Mutating a nanobody against a helix-turn-helix protein

The target is a DNA-binding helix-turn-helix protein from Actinomycetes: MSDTSEFEDRSSDWKTGTWPQKLWREAVGETIREARTERGDRLTDVAERAGVSTQYLSEIERGLKDPSSEVLHAVSGALDLTTREVTRRSSELIECATARLEVFLAA

The starting nanobody, numbered sequentially along its chain: QVQLVESGGGLVQPGGSLRLSCAASRSISGTLVVGWYRQAPGKERESVASHLFLSLTNYADSVKGRFTISRDNAKNTVYLQMNSLKPEDTAVYYCTTLDRGETSPSWGQGTQVTVSS

Backbone model:
Amino acid sequence: MSDTSEFEDRSSDWKTGTWPQKLWREAVGETIREARTERGDRLTDVAERAGVSTQYLSEIERGLKDPSSEVLHAVSGALDLTTREVTRRSSELIECATARLEVFLAA
Amino acid sequence: QVQLVESGGGLVQPGGSLRLSCAASRSISGTLVVGWYRQAPGKERESVASHLFLSLTNYADSVKGRFTISRDNAKNTVYLQMNSLKPEDTAVYYCTTLDRGETSPSWGQGTQVTVSS
């Protein structure tokens, strides 16, 4: 029935050894971007408060870089969030995304 | 509600290439799933390619290695690069998106792709 092997049959990119980490990295980035835009902050403002370059923050938001736990803590704090809350939102986003993909593929 | 407009379809010879474009009426940078479906005459509509988040892709077996989905969030546009086209690829191609708050996909009106000698 619906299971992990069904996903494997539909996409080789989804089942690579790097796929779960890539999805997580992208979800964390999107969570950070959403929190920043909800506050009305610019990339430069958050980057300065977090002690990272604007370029690096942009790459984090776009899911191109996997921030260290230290960087993630600093960026979260710059957004008035705990790392726990960023992690919670990111997990929720992954759950939503996978459910939406299932709806999309069944269409 | 997003409106999707496909373009780039047309008549092409076997072995040829086409690039389909899908312009979205609003930002797609946070859109969870974007993709392409196709429907040939007398056949059921089928998923061709999908893109989850920023870089995660899925392809129908019949198009793997020949078709590439991509998106440019700055331009609010989804693309389907179709190479090594075959007569069996003849169909109406639909752009599709599904966002966080939606319970069903948004669909474009379709663009005809015809592959024949």
């Amino acid at each position: 029935m619906s299971d992990t092997s069904e996903f494997e049959d539909r996409s080789s990119d989804w089942k690579t050894g790097t796929w779960p980490q890539k999805l997580w990295r992208e979800a964390v980035g999107e969570t950070i971007r959403e929190a920043r835009t909800e506050r009305g902050d610019r990339l430069t403002d958050v980057a300065e408060r977090a002690g990272v370059s604007t370029q690096y923050l942009s790459e984090i938001e776009r899911g191109l870089k996997d921030p260290s736990s230290e960087v993630l803590h600093a960026v979260s704090g710059a957004l008035d969030l705990t790392t726990r809350e960023v992690t919670r939102r990111s997990s929720e986003l992954i759950e939503c995304a996978t459910a939406r993909l299932e709806v999309f593929l069944a269409a | 509600q997003v409106q999707l407009v496909e373009s780039g379809g047309g008549l092409v010879q076997p072995g040829g290439s086409l690039r389909l474009s899908c312009a979205a009426s609003r930002s797609i940078s946070g859109t969870l799933v974007v993709g392409w479906y196709r429907q040939a005459p007398g056949k059921e509509r089928e998923s061709v390619a999908s893109h989850l988040f920023l870089s995660l892709t899925n392809y129908a077996d019949s198009v793997k290695g020949r078709f590439t989905i991509s998106r440019d969030n700055a331009k609010n546009t989804v693309y389907l690069q179709m190479n090594s086209l075959k007569p069996e690829d003849t169909a109406v191609y639909y752009c599709t998106t599904l966002d966080r708050g939606e319970t069903s996909p948004s669909w474009g009106q379709g663009t005809q792709v015809t592959v024949s000698s």

All structures and binding outcomes here are computed predictions, and none comes from an assay.

Problem: What do the swaps L56I and D99S do to the starting nanobody?

Solution: Predicted binding is reduced, so the start remains the parent sequence. The binder's Leu56, in CDR2, rests on target Trp19 and Leu23, while its Asp99, in CDR3, makes a backbone hydrogen bond to target Arg100. The mutant cannot be placed reliably. Isoleucine branches closer to the backbone than leucine and may fit this greasy patch poorly.

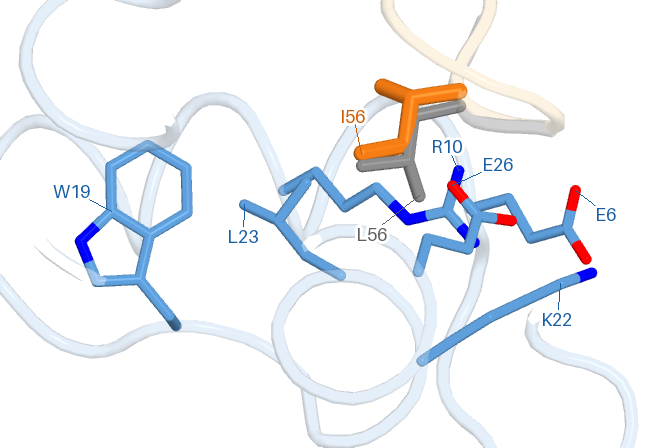
L56I near target Trp19 and Leu23, with the old side chain gray, the new one orange and target residues blue. Here and below, any dashes link polar atoms that lie close in one sampled model; the text goes by what most predictions agree on, which may be fewer bonds.

Problem: How does a mutant with V34Y, S55D and D99Y fare?

Solution: It is expected to be a weaker binder and is set aside, with no dependable pose. The parent's Ser55 hydrogen-bonds to target Glu26, so aspartate there could bring two negative charges together. Tyrosines replacing Val34, which grazes target Phe104, and Asp99 may also contribute.

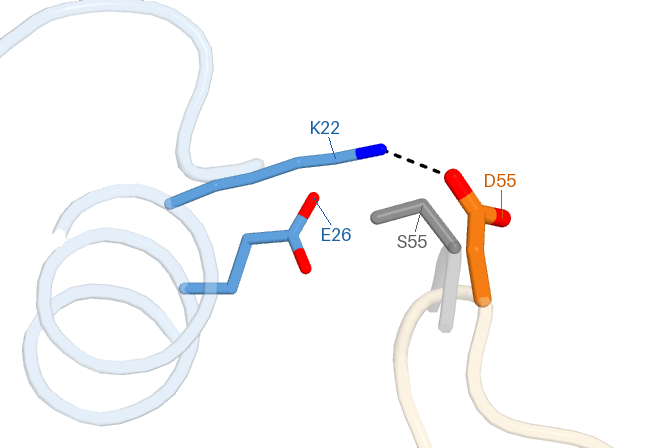
S55D beside target Lys22 and Glu26.

Problem: What follows from F53M, L54R and P105L?

Solution: Predicted binding is greatly improved, and this mutant becomes the parent sequence. In CDR2, flexible Met53 keeps the ring's contacts with target Glu26, Ala27, Leu93 and Ala97, though not Leu23. Arg54 retains the backbone bond to target Glu26, adds a salt bridge to Glu30 and lies against Arg62, despite the like charge of Arg33 nearby. In CDR3, Leu105 covers target Val103, Phe104 and Ala107, where proline only brushed Ala107. Charge pairing and nonpolar burial could both help.

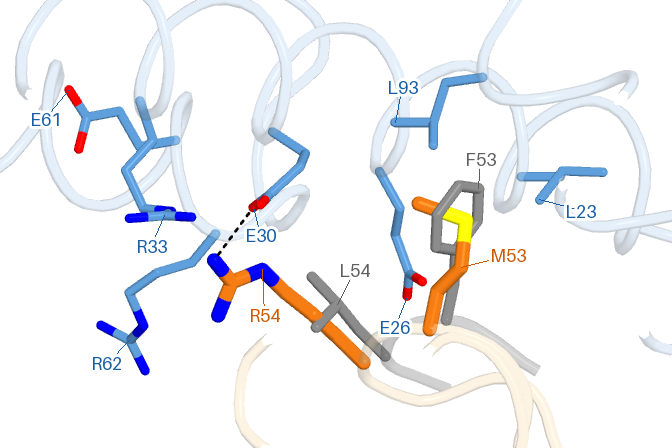
F53M and L54R among target Leu23, Glu26, Glu30, Arg62 and Leu93.

Problem: Where do L32P, V33I and L105R lead?

Solution: They are predicted to weaken binding sharply and are dropped. In CDR1, Pro32 loses target Cys96 and Ile33 loses target Leu101, which also slips away from the binder's Leu52. The new Arg105 hydrogen-bonds to the backbone of target Phe104 but gives up Val103 and Ala107. One polar bond seems poor compensation for so much nonpolar contact.

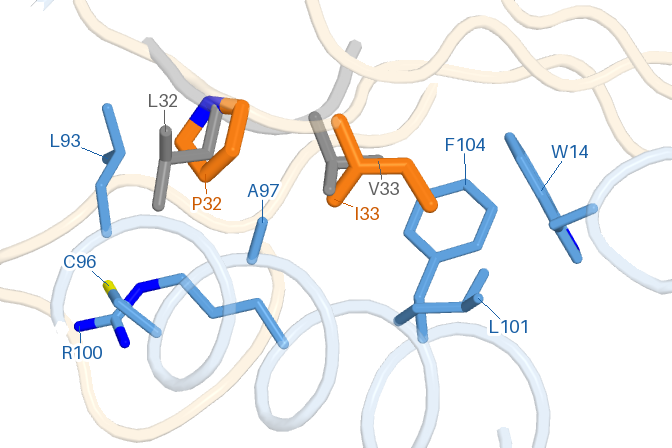
V33I and L32P facing target Cys96, Ala97, Leu101 and Phe104.

Problem: What happens with M53R and R54N?

Solution: Predicted binding is much reduced, no trustworthy pose emerges, and the parent stays. Arg53 would put a charge where methionine meets target Ala27, Leu93 and Ala97, and short, neutral Asn54 cannot form the salt bridge to target Glu30. Either could be costly.

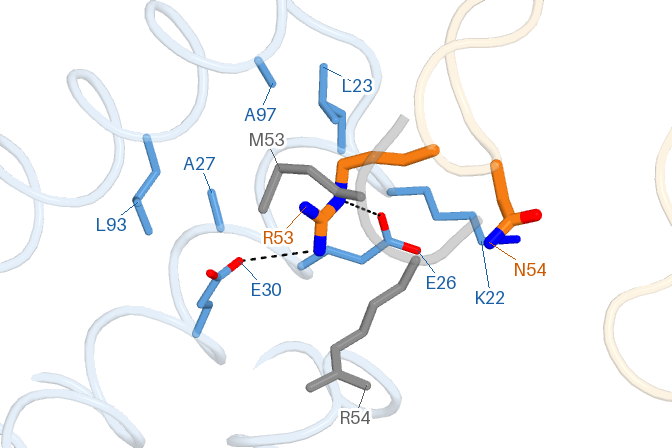
M53R and R54N near target Glu26, Glu30, Leu93 and Ala97.

Problem: What is the effect of S50Q with S55G?

Solution: The pair is predicted to diminish binding greatly and is not kept. The parent's small Ser50 sits against target Phe104, where glutamine may lack room. Glycine removes the Ser55 hydroxyl that bonds to target Lys22 and Glu26. With the mutant's placement uncertain, both explanations are inferences.

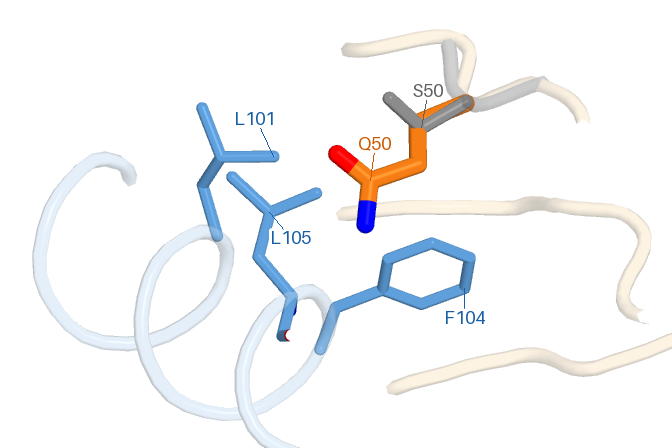
S50Q near target Phe104, with the mutant overlaid on the parent's pose.

Problem: How do V33R and N58L affect the interface?

Solution: Predicted binding is reduced, and the parent is retained. Val33 lies among target Arg100, Leu101 and Phe104. Arg33 keeps Leu101 but reaches for the backbone of target Ala97 and Ala99, and the pose shifts. The binder's Arg100 gains a salt bridge to target Glu30, yet its Tyr37 loses a hydrogen bond to target Phe104 and contact with Ala107, and its Ser50 leaves Phe104. Position 58 is marginal before and after, making Arg33 the likelier cause.

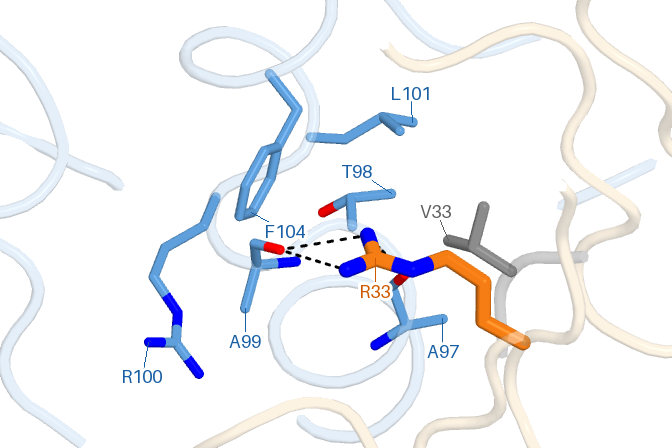
V33R beside target Ala97, Ala99, Leu101 and Phe104.

Problem: What comes of L32S and R54H?

Solution: The mutant is expected to bind more weakly and goes no further. Small, polar Ser32 abandons target Cys96 and Ala97. His54 holds target Glu26 but loses Glu30 and Arg62. The binder's Met53 also comes off target Leu93 and Ala97, and new contacts from its Thr31 apparently fail to make up the difference.

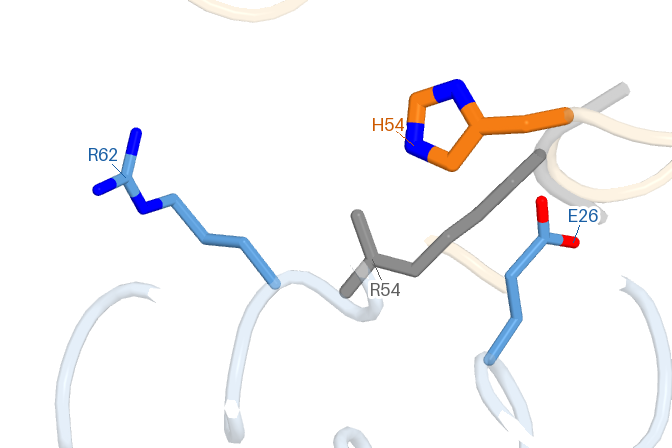
R54H near target Glu26 and Arg62, with the old binder overlaid on the new pose.

Problem: And if the swaps are S50T and R54E?

Solution: They are predicted to weaken binding, so the parent stands. Thr50 still meets target Phe104. Glu54 keeps the backbone bond to target Glu26 but loses Arg62 and the salt bridge to Glu30. Placing an acid beside two target glutamates is the more plausible liability.

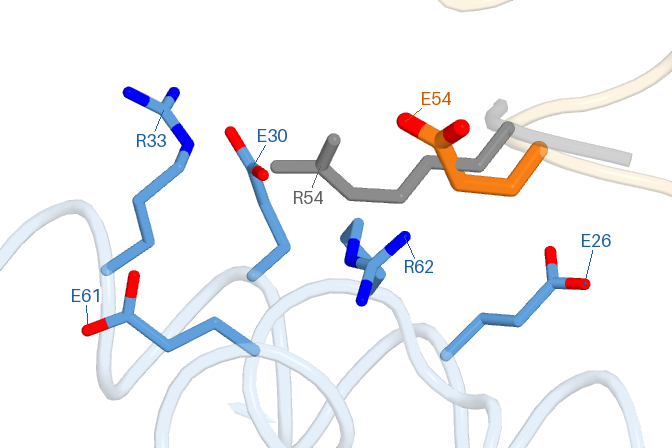
R54E among target Glu26, Glu30 and Arg62.

Problem: How does the combination R54P, N58R and L98F perform?

Solution: It is expected to be a far weaker binder and is discarded without a credible pose. Proline has no backbone NH to donate, threatening the bond from position 54 to target Glu26, and it cannot pair with Glu30. Phe98 may crowd target Arg100 and Val103, where leucine fits. The replaced Asn58 has little contact to lose.

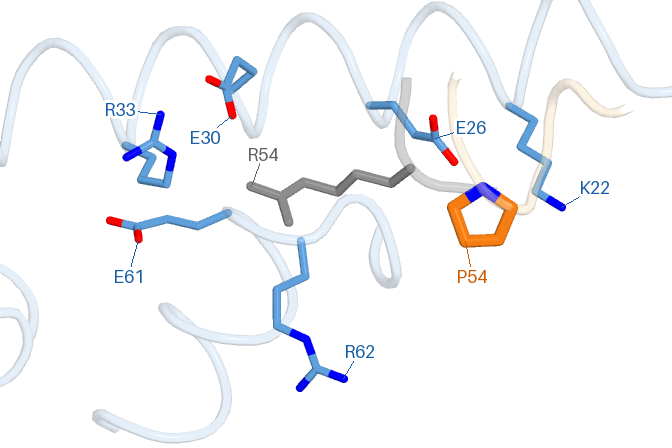
R54P near target Glu26 and Glu30, with the mutant overlaid on the parent's pose.

Problem: What do L52F, L56M and L105G bring?

Solution: Predicted binding is strongly reduced, and none is carried forward. All three replace leucines on nonpolar target surface: Leu52 on Trp19, Ala97 and Leu101, Leu56 on Trp19 and Leu23, and Leu105 on Val103, Phe104 and Ala107. Two contacts are reshaped and the third loses its side chain, but the pose is too uncertain to show which matters most.

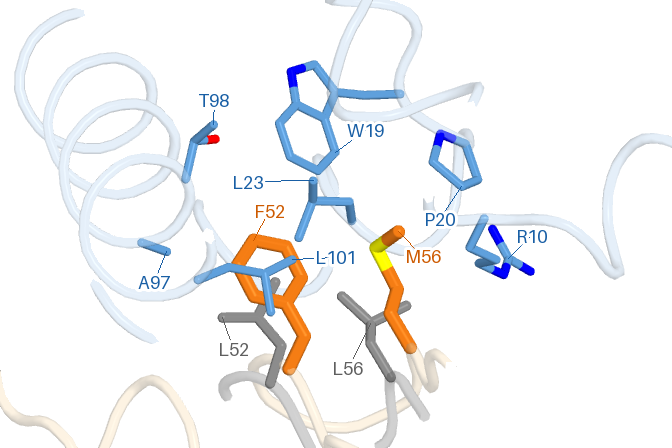
L52F and L56M around target Trp19, Leu23, Ala97 and Leu101.

Problem: What results from S29R and L98I?

Solution: These swaps are predicted to boost binding, giving a new parent sequence. Ser29 in CDR1 has no lasting contact, whereas Arg29 forms a salt bridge to target Glu30 and lies along target Arg33, despite their shared charge. The binder's Arg54 is no longer close to Arg33, and its Ser47 gains target Phe104. Ile98 meets target Arg100 and Val103 just as leucine does. Arg29 is the more visible change, though neither swap is tested alone.

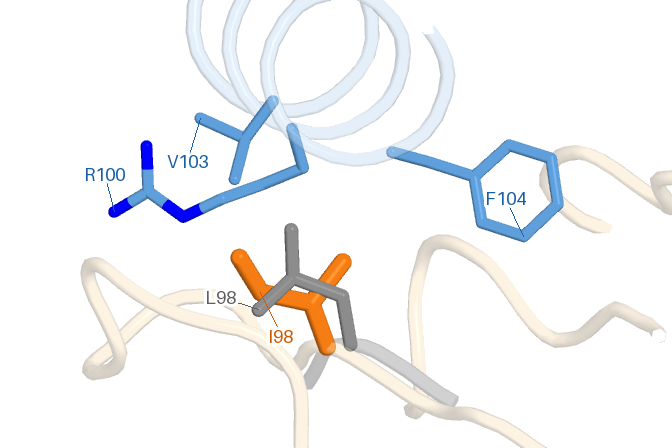
L98I against target Arg100, Val103 and Phe104.

Problem: What if M53F and L105P restore two starting residues?

Solution: Predicted binding is greatly reduced, so Met53 and Leu105 stay. Phe53 picks up target Glu30 but loses Ala97, and Pro105 touches target Val103 instead of Phe104. The binder's Arg54 gains a salt bridge to target Glu30 while losing a bond to the Arg62 backbone. Since Arg54 is still present, the drop suggests that Met53, Leu105 or both matter in their own right.

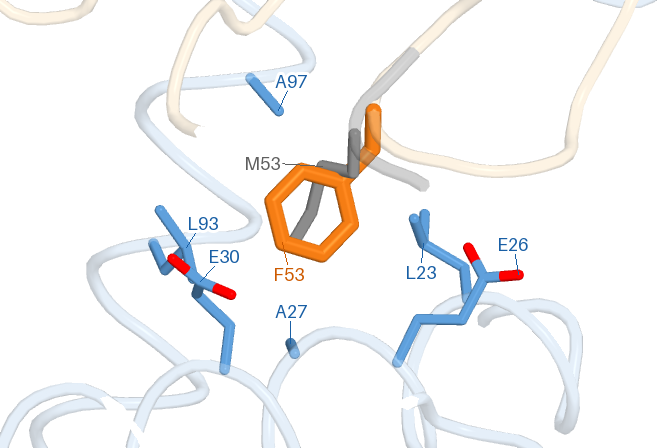
M53F among target Leu23, Glu30, Leu93 and Ala97.

Problem: How does the nanobody respond to L52R and T103L?

Solution: The mutant is expected to be a much weaker binder and is rejected. It has no convincing pose. The parent's Thr103 only skims target Val103, but its Leu52 nestles among target Trp19, Ala97 and Leu101. Burying a charge in that nonpolar site is the likelier penalty.

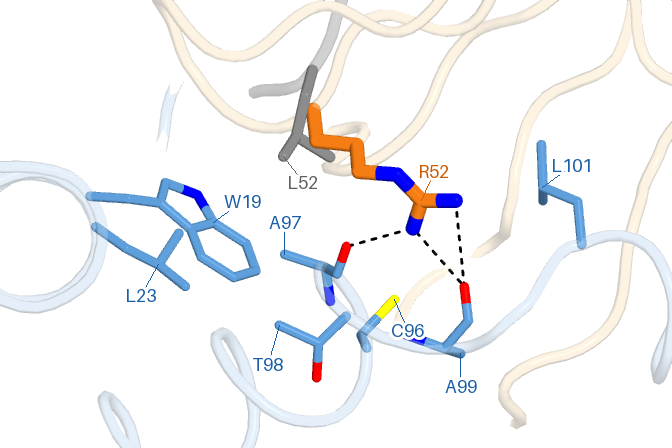
L52R near target Trp19, Ala97 and Leu101.

Problem: What about D99S together with G101S?

Solution: Predicted binding is essentially unchanged, and the parent is kept. Ser99 preserves the bond to target Arg100, which uses the binder's backbone and so need not depend on aspartate. Ser101 loses only glycine's faint touch on the same residue. This tolerance points to L56I as the trouble in the first mutant, although the parent differs.

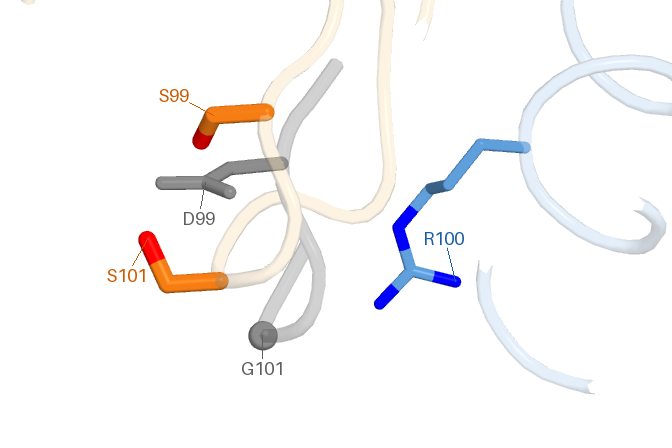
D99S and G101S beside target Arg100.

Problem: How do R29W, L56Y and L105I play out?

Solution: They are predicted to diminish binding and are not adopted. Trp29 trades the salt bridge to target Glu30 for a hydrogen bond, while lying on Arg33 and Arg62. Tyr56 leaves target Trp19, Lys22 and Leu23 and merely grazes Ser11 and Ser12. Ile105 still meets target Phe104, so the vacated patch and the lost charge pair are the better suspects.

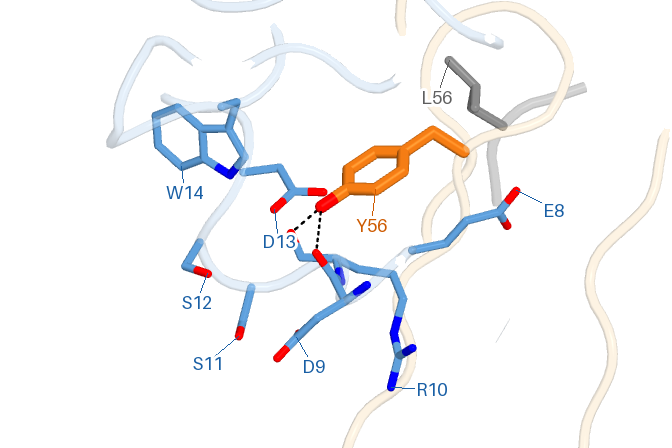
L56Y near target Ser11, Ser12 and Trp14.

Problem: What changes with S55R and T96L?

Solution: Predicted binding is heavily reduced, leaving the parent in place. Arg55 keeps the backbone bond to target Glu26 and reaches Leu64, but serine's side-chain bond to Glu26 disappears without a salt bridge replacing it. Leu96 makes fuller contact with target Phe104, while the binder's Glu102 loses its bond to target Arg100. These modest changes do not fully explain so large a drop.

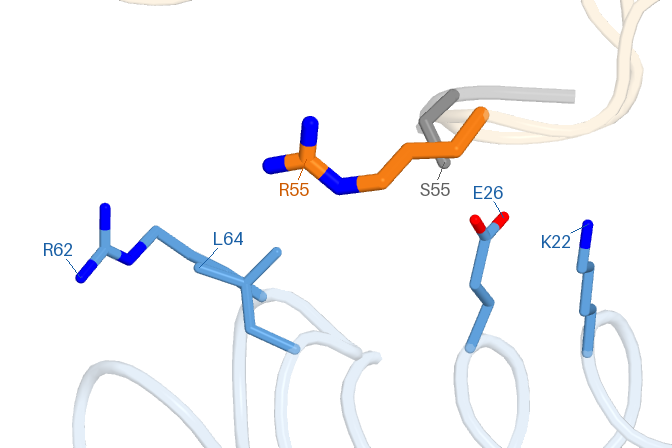
S55R among target Lys22, Glu26 and Leu64.

Problem: What is predicted for S50N, L56E and L105Q?

Solution: They are predicted to weaken binding severely and are left behind, with no reliable placement. Glu56 would bring a charge to target Trp19 and Leu23, while Asn50 and Gln105 would set polar amides against target Phe104. Such groups are costly to strip of water when they find no bonding partner.

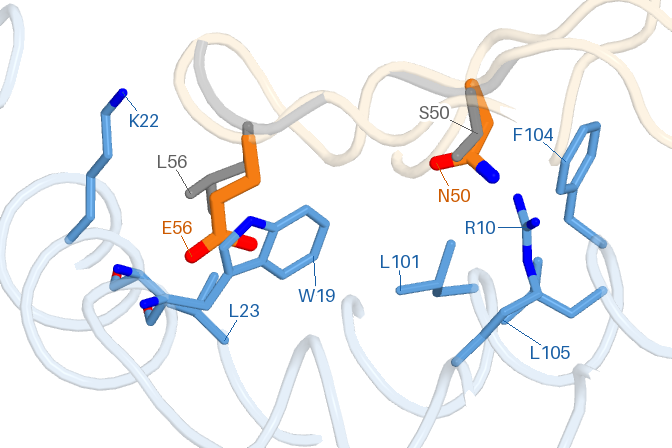
L56E and S50N near target Trp19, Leu23 and Phe104, with the mutant overlaid on the parent's pose.

Problem: How does a mutant carrying L52F, R54V and S104T compare?

Solution: It is expected to be a far weaker binder, and the parent remains. Phe52 keeps leucine's contacts and adds target Leu23 and Thr98, though touching more need not mean fitting better. Val54 holds target Glu26 but loses arginine's contact and backbone hydrogen bond with target Arg62. Thr104 gives up a slight touch on target Val103, and the binder's Ser47 leaves target Phe104. Losing Arg54 is a plausible cause, though Phe52 may share the blame.

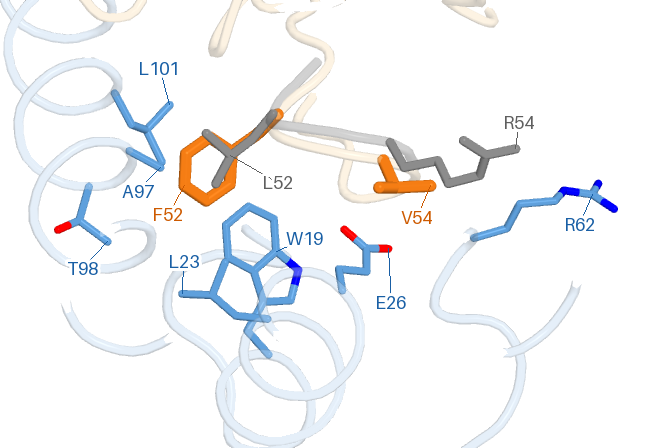
L52F and R54V near target Trp19, Glu26, Arg62 and Leu101.

The best design overall carries S29R, F53M, L54R, L98I and P105L. Its predicted binding is greatly improved over the start, and its modelled interface is moderately confident.

Its sequence: QVQLVESGGGLVQPGGSLRLSCAASRSIRGTLVVGWYRQAPGKERESVASHLMRSLTNYADSVKGRFTISRDNAKNTVYLQMNSLKPEDTAVYYCTTIDRGETSLSWGQGTQVTVSS

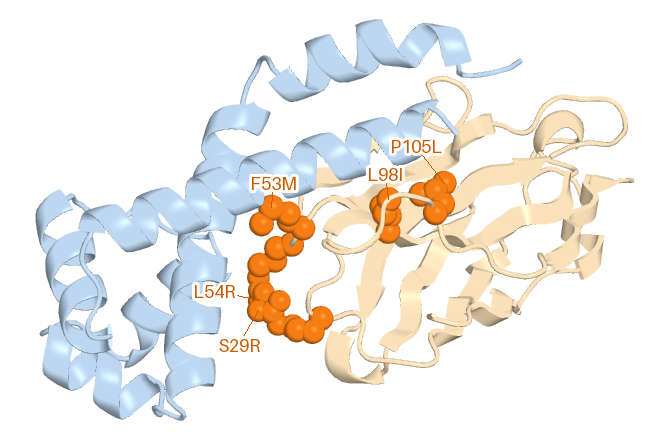
The final complex, with the target pale blue, the binder pale orange and side chains that differ from the start as orange spheres.

The predictions favor aliphatic side chains over the target's nonpolar helical surfaces. On the binder, that means Leu32 and Val33 along target Cys96 to Phe104, Leu52 and Leu56 around target Trp19, Met53 between target Ala27, Leu93 and Ala97, and isoleucine or leucine at 98 against target Val103. Target Phe104 is a hub, met by the binder's Tyr37, Leu105 and small Ser47 and Ser50.

At the polar edge, the predictions favor binder Ser55 bonding to target Glu26, Arg29 pairing with target Glu30, Arg54 spanning target Glu26 and Arg62, and Arg100 pairing with target Glu34. Binder positions 99 and 101 appear to tolerate serine. The changes to avoid, judging from mutants that each combine several swaps, are charges at nonpolar positions 33, 52, 53 and 56, aromatic rings at 52, 53 and 56, larger residues at 50, and replacing Arg54 or Ser55.